Scientist: The target is a RinA family phage transcriptional regulator, with this sequence: MSIIWKYLDKRSAAVDALKDYSSMKFIIEHTDDEIKAAYEKMGGVSSPQSDGMPRTHNPHAVEDRMIKGIEEIDVLKERYRQAVEYMAWFLPAWEELSEDERYVLEAFYGDGNEYGSSVIYKIADHFHIEQSSAYNKKNRALHHLTILLFGKS

The starting minibinder is: SAELREIDRLYSEVRPLQDEFFDIGAEGGKVDSPEVQRVIREIERVAAKLERAFERAGRSDELTEEQAGAVRQDREYMQDFVRLLREAAQ

Modelled complex:
């Protein structure tokens, strides 16, 4: 595979990393609460059924709840571990960018629901430049981030 | 300034070519295909014009320090991108 094709794969991965940032931050900030909630579901004692509904006793109900809880916690812990690894890799590169570069990439790939043309107007206005130059600022910033995350080749 | 407007015009010319190139890469296109090689040649042609425009802007007295810095950064990026394209064209 040629060097340019490897670069294009890395560039696509850098875009994915930019789009993933908010989700990874959310996972890191909220996973402890989700694990706590999963433990509470495992430890929940069945209340006596009291409303006249037929009682169908599942002889494995407690065991099934414990197994589901363990599996849920394992998924949550792995998801958290992956988010921490993502941040350990992404943040040093992100912090090496200039403030201008970060602004442009957040505008294009951040959590906003803005259309591309709307983003270009915002960037052009912010820097007092033409729209074509705003698009080029995005390409330049993305190129720089790609190199920081993956190296030139 | 006239120099910055020329650079902006050339950016408008190269942008659709870069987008086409990135789309082919995302679709798993082959570098040695005639389609990819044509796009690479077209990008290099416009990039040569951009290099001359960057040189003219670098000699201009009409640019602020911020504008001159932006021109230098853009020139470095485009040279680096063209270097990658030349390696692919071989």
């Amino acid at each position: 595979m040629s060097i340019i094709w490897k670069y294009l794969d890395k560039r696509s991965a850098a875009v994915d990393a930019l789009k993933d940032y908010s989700s990874m931050k959310f996972i890191i900030e909220h996973t402890d609460d989700e694990i706590k909630a999963a433990y509470e579901k495992m430890g929940g004692v069945s209340s006596p059924q009291s409303d006249g509904m037929p009682r169908t006793h599942n002889p494995h109900a407690v065991e099934d709840r414990m197994i589901k809880g363990i599996e849920e916690i394992d998924v949550l812990k792995e998801r958290y571990r992956q988010a921490v690894e993502y941040m350990a890799w992404f943040l040093p590169a992100w912090e090496e960018l200039s403030e201008d570069e970060r602004y442009v990439l957040e505008a294009f790939y951040g959590d906003g629901n803005e259309y591309g043309s709307s983003v270009i107007y915002k960037i052009a206005d912010h820097f007092h430049i033409e729209q074509s130059s705003a698009y080029n600022k995005k390409n330049r910033a993305l190129h720089h981030l790609t190199i920081l995350l993956f190296g030139k080749s | 300034s006239a120099e910055l407007r020329e650079i902006d015009r050339l950016y408008s010319e190269v942008r659709p070519l870069q987008d086409e190139f990135f789309d082919i890469g995302a679709e798993g296109g082959k570098v040695d295909s005639p389609e990819v090689q044509r796009v690479i040649r077209e990008i290099e042609r416009v990039a040569a014009k951009l290099e001359r425009a960057f040189e003219r802007a670098g000699r201009s007295d009409e640019l602020t320090e911020e504008q001159a810095g932006a021109v230098r950064q853009d020139r470095e990026y485009m040279q680096d991108f063209v270097r990658l394209l030349r390696e692919a064209a071989q």

All structures and binding changes here are computed predictions, not measurements. What does the binder swap Y77F do?

Colleague: Computed binding goes down sharply. In the binder's third helix, Y77 rests against target residues N139, R140 and H143. Phenylalanine lacks only the hydroxyl, which may suit those polar neighbours, but the candidate cannot be placed reliably, so that is an inference. The starting design remains the incumbent.

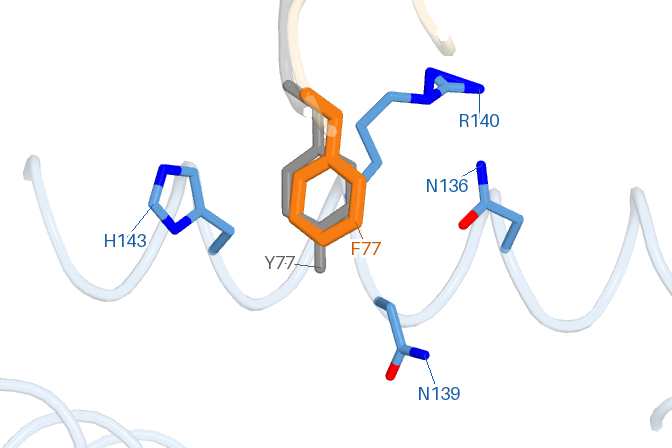
Y77F is shown with target N136, N139, R140 and H143, the old side chain in gray, the new in orange and target residues in blue. Only one of the repeated predictions is pictured each time, with dashes for its possible hydrogen bonds; the description keeps to bonds found in a majority of the models.

Scientist: What about Q73E together with D74A?

Colleague: The predicted effect is strongly negative. On helix 3, Q73 hydrogen-bonds to target R140, while D74 forms a salt bridge with it and a hydrogen bond with target N136. Alanine can make neither of D74's bonds, and the new glutamate apparently cannot compensate. Without a dependable structure or separate swaps, I can't divide the blame.

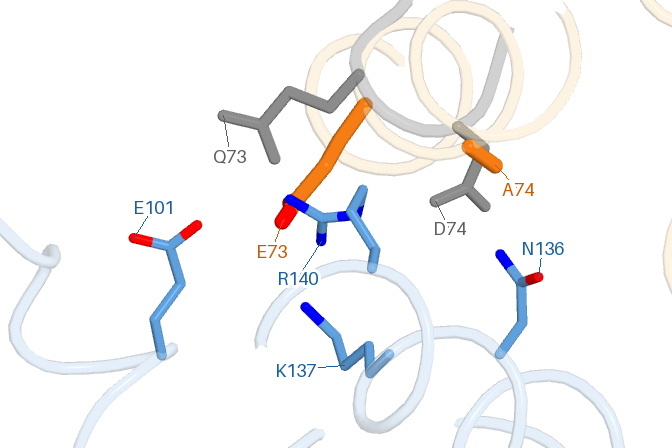
Q73E and D74A are overlaid on the earlier design's pose beside target E101, N136, K137 and R140.

Scientist: How does A88T fare?

Colleague: It is predicted to diminish binding. A88, near the end of helix 3, touches target I4. A partly polar, beta-branched threonine may suit both the helix and that hydrophobic neighbour less well, though this candidate's placement is uncertain.

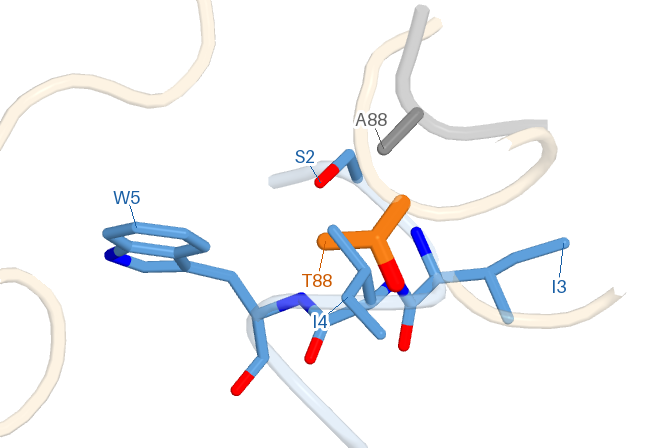
A88T is superimposed on the earlier design's pose near target S2, I3, I4 and W5.

Scientist: And A70E?

Colleague: Computed binding goes up substantially. Alanine at this helix 3 position has no lasting contact with the target. Glutamate forms salt bridges with target K137 and R140, plus a backbone hydrogen bond with R140, so the gain probably comes from matching a basic patch with an acid. Binder D19 also settles against target Y135. This candidate becomes the incumbent, carrying E70 forward.

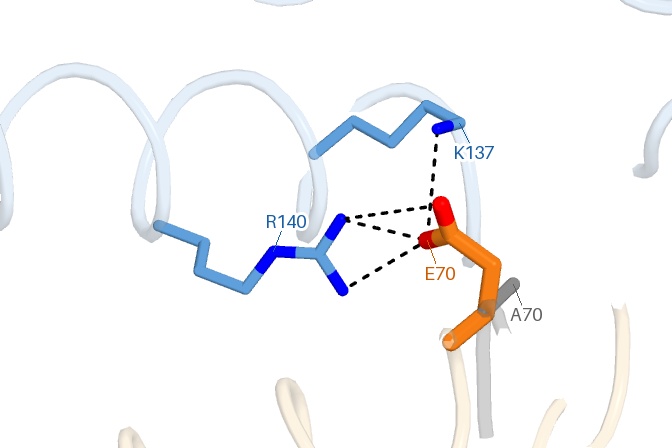
A70E is shown with target K137 and R140.

Scientist: What happens with D74N on that background?

Colleague: The predicted effect is negative. Asparagine keeps the hydrogen bond to target N136, but the salt bridge to R140 becomes a hydrogen bond from a neutral side chain. Since the shape hardly changes, the charge seems to matter. Binder L84 also loses contact with target I4. D74 stays.

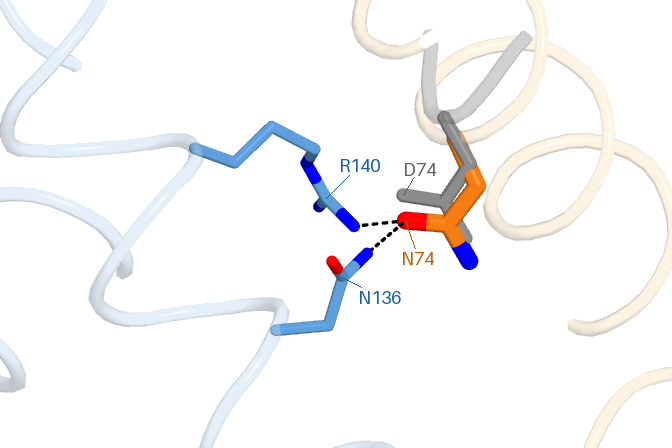
D74N appears beside target N136 and R140.

Scientist: What does G29V do?

Colleague: Computed binding is essentially unchanged. In the incumbent, this loop glycine only grazes target W5, whereas the valine version makes a backbone hydrogen bond to it. Binder V31 and V36 gain contacts with target S2 and W5 respectively, while binder D19 loses its hold on target Y135. Those changes may cancel, and the swap isn't kept.

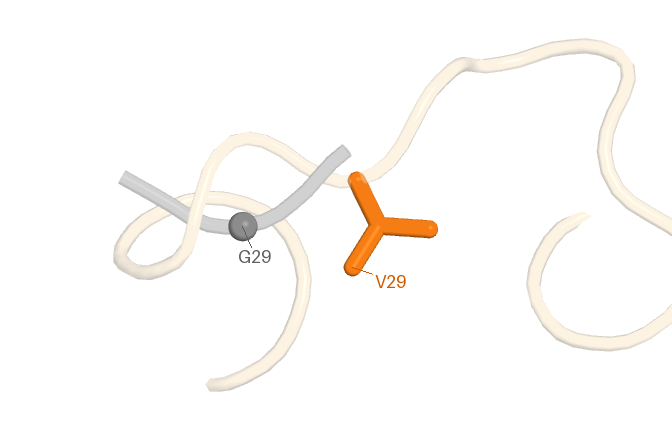
G29V is shown with no target residue close enough to be drawn.

Scientist: And G25I?

Colleague: That is predicted to diminish binding greatly. G25, in helix 1, makes only glancing contact with target W5 and L8, and isoleucine lies against both. That looks favorable, so the contacts don't explain the result. Perhaps the helix needs a very small residue here to sit comfortably against the target.

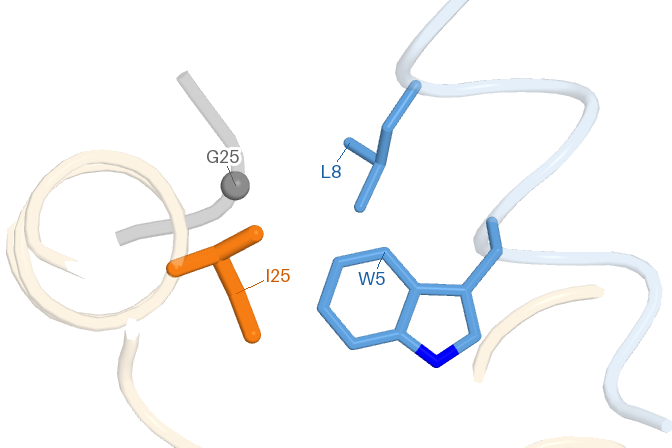
G25I is drawn with target W5 and L8.

Scientist: How about combining F22E and A88Y?

Colleague: Computed binding goes far down. F22 on helix 1 lies against target L8 and R11, and A88 meets target I4. Glutamate removes an aromatic surface, while tyrosine adds bulk where threonine is already unfavorable. Either could be responsible, and there is no trustworthy model of this complex.

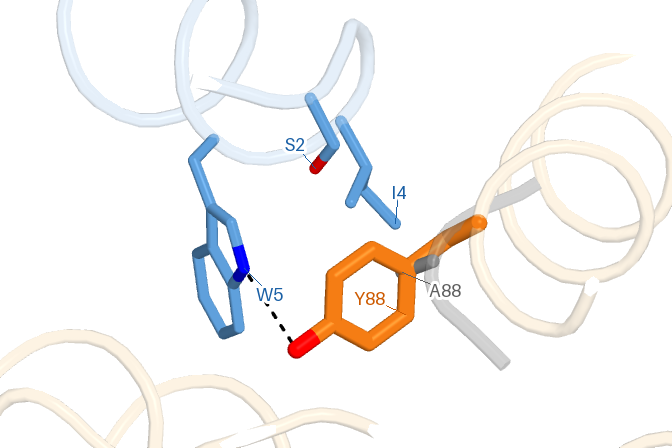
A88Y is shown near target S2, I4 and W5.

Scientist: What does E70R give?

Colleague: A large negative predicted effect. The acid that pairs with target K137 and R140 becomes a positive residue. Repulsion in place of attraction is the likely reason, although where this candidate would sit is unclear. The incumbent keeps E70.

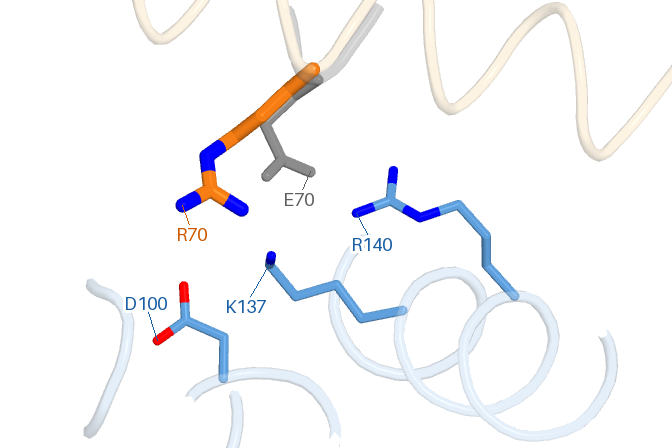
E70R is laid onto the earlier design's pose with target D100, K137 and R140.

Scientist: What about I24L with K30P?

Colleague: The pair is predicted to boost binding. I24 in helix 1 has no persistent target contact, and leucine just brushes target W5. Loop position 30 skims W5 as either lysine or proline. The clearer changes are nearby: binder G29 gains a backbone hydrogen bond to W5, V36 closes against W5, and V31 reaches target S2, though binder D19 leaves target Y135.

The swaps may help shape the loop around W5, but neither can be credited alone. G29V gains similar contacts without benefit, so those are probably not the whole explanation. Both swaps join E70 in the new incumbent.

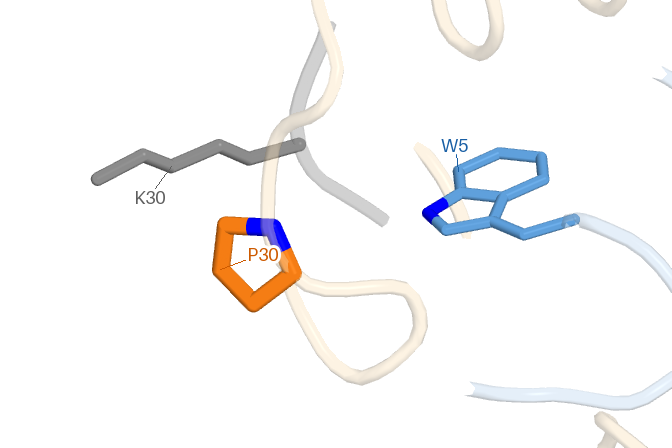
K30P appears next to target W5.

Scientist: How does F21L compare with that?

Colleague: Computed binding goes up. F21 in helix 1 contacts target I4, W5 and L8. Leucine keeps I4 and W5 but gives up L8, and binder L84 also parts from I4. Lost contacts don't account for a gain, though a smaller, still hydrophobic side chain may fit more easily. L21 is carried into the incumbent.

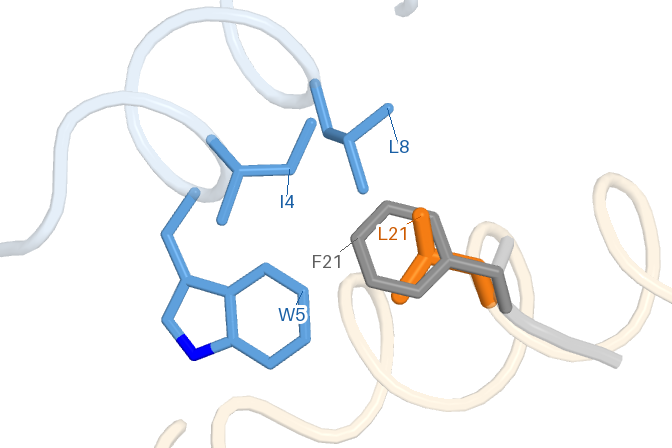
F21L is shown among target I4, W5 and L8.

Scientist: And D74L?

Colleague: The predicted effect is heavily negative. Leucine still touches target N136 and R140, but offers no hydrogen bond or salt bridge. Over on helix 1, D8 loses its contacts with target E130, S132 and S133, while Y11 gains a hydrogen bond to target N139. Taken with D74N, this suggests that losing the charge is costly and losing polarity as well costs more.

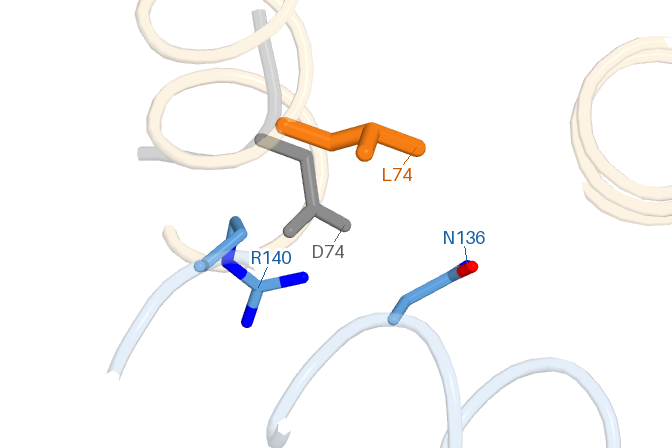
D74L is drawn beside target N136 and R140.

Scientist: What comes of S12P plus E70P?

Colleague: Computed binding goes down steeply. S12 has only a faint contact with target S132, but E70 supplies the salt bridges to target K137 and R140, which proline cannot make. Both prolines also land in helices, where their missing backbone NH can disrupt the fold. No reliable arrangement emerges, so these possible causes can't be separated.

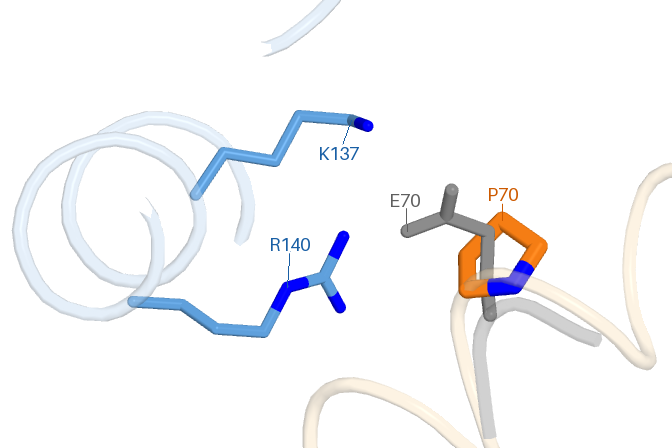
E70P is overlaid on the earlier design's pose near target K137 and R140.

Scientist: What about R15H?

Colleague: The predicted effect is about neutral. R15 on helix 1 leans on target Y135. Histidine keeps that contact and also meets target N136, with a hydrogen bond. Binder D8 and D19 gain hydrogen bonds to target S132 and Y135 respectively, while E70 loses its backbone hydrogen bond with target R140. The added contacts bring no clear advantage, so the incumbent keeps R15.

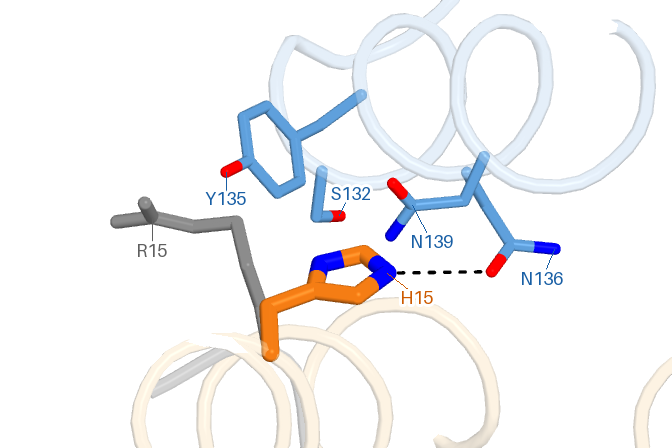
R15H is shown with target S132, Y135, N136 and N139.

Scientist: How does D80L do?

Colleague: It is predicted to diminish binding severely. In the incumbent, D80 on helix 3 sits against target H143, hydrogen-bonds to it and forms a salt bridge with target K152. Leucine retains only the packing against H143. Binder L84 and A88 gain contact with target I4, but L21 loses it, and binder D8 and Y11 let go of target S133. Hydrophobic contact seems a poor substitute for the polar bonds.

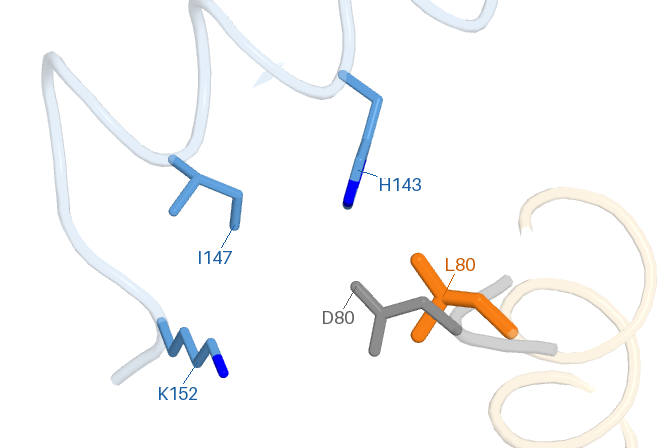
D80L appears with target H143, I147 and K152.

Scientist: And D80Q?

Colleague: Computed binding goes down, though less than with leucine. Glutamine preserves the hydrogen bond to target H143, which may soften the loss of the K152 salt bridge. Binder R83 no longer sits close to the like charge of K152, but E70 loses its backbone hydrogen bond with target R140, and L84 its contact with target S153.

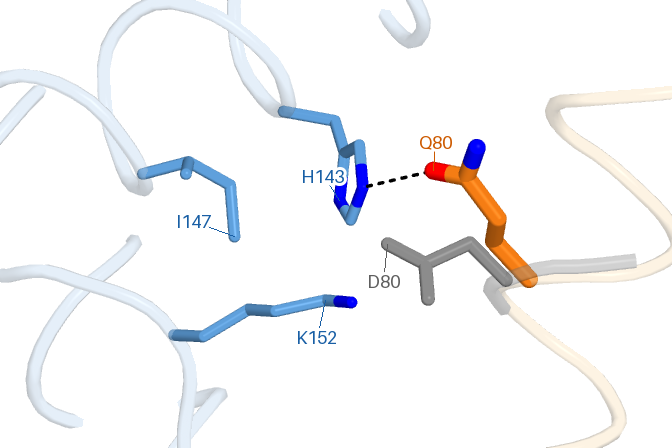
D80Q is drawn near target H143, I147 and K152.

Scientist: What does D80T do?

Colleague: Its predicted effect is strongly negative. Threonine is polar, but it scarcely reaches target H143 and makes neither of aspartate's bonds. Binder Y11 and L21 also lose contact with target S133 and I4 respectively, although D19 gains a hydrogen bond to target Y135. The swaps at position 80 suggest that both the H143 hydrogen bond and the K152 charge pair contribute. D80 stays.

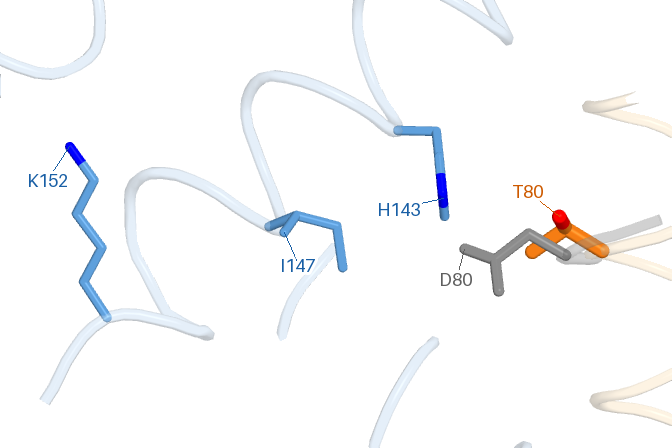
D80T is shown beside target H143, I147 and K152.

Scientist: Which candidate is best overall?

Colleague: The one carrying F21L, I24L, K30P and A70E, whose computed binding is far above that of the start. Its sequence is: SAELREIDRLYSEVRPLQDELFDLGAEGGPVDSPEVQRVIREIERVAAKLERAFERAGRSDELTEEQAGEVRQDREYMQDFVRLLREAAQ

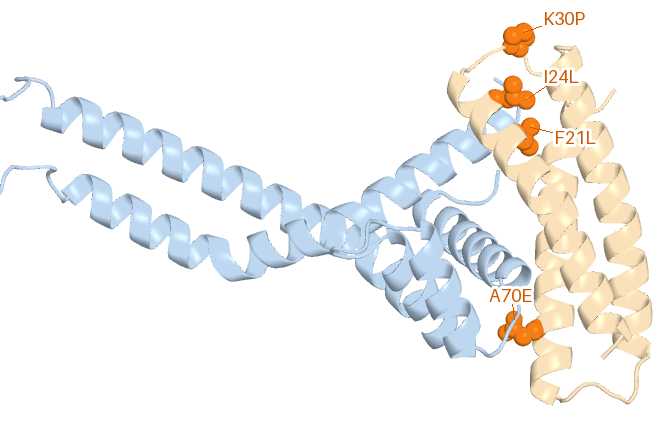
The whole final complex is shown with the target in pale blue, the binder in pale orange and the side chains that differ from the start as orange spheres.

Scientist: So what does this target want from a binder?

Colleague: The predictions favor acids along helix 3, facing the target's basic and polar residues: E70 for K137 and R140, D74 for N136 and R140, and D80 for H143 and K152. Between them, binder position 77 prefers tyrosine to phenylalanine.

At the target's hydrophobic I4, W5 and L8 patch, they favor fit over bulk: leucine at binder position 21, glycine at 25 and alanine at 88, with L24 and P30 as a pair near W5. The best design also keeps F22 against target L8 and R11, and D8 and Y11 against target S132 and S133, though no swap isolates their contributions. Binder positions 15 and 29 tolerate histidine and valine respectively.

The predictions argue against neutralizing or reversing the helix 3 acids, enlarging positions 25 or 88 and, less certainly, putting proline inside the helices. They also caution against trusting added contacts alone, since a side chain can touch more of the target while computed binding stays level or falls.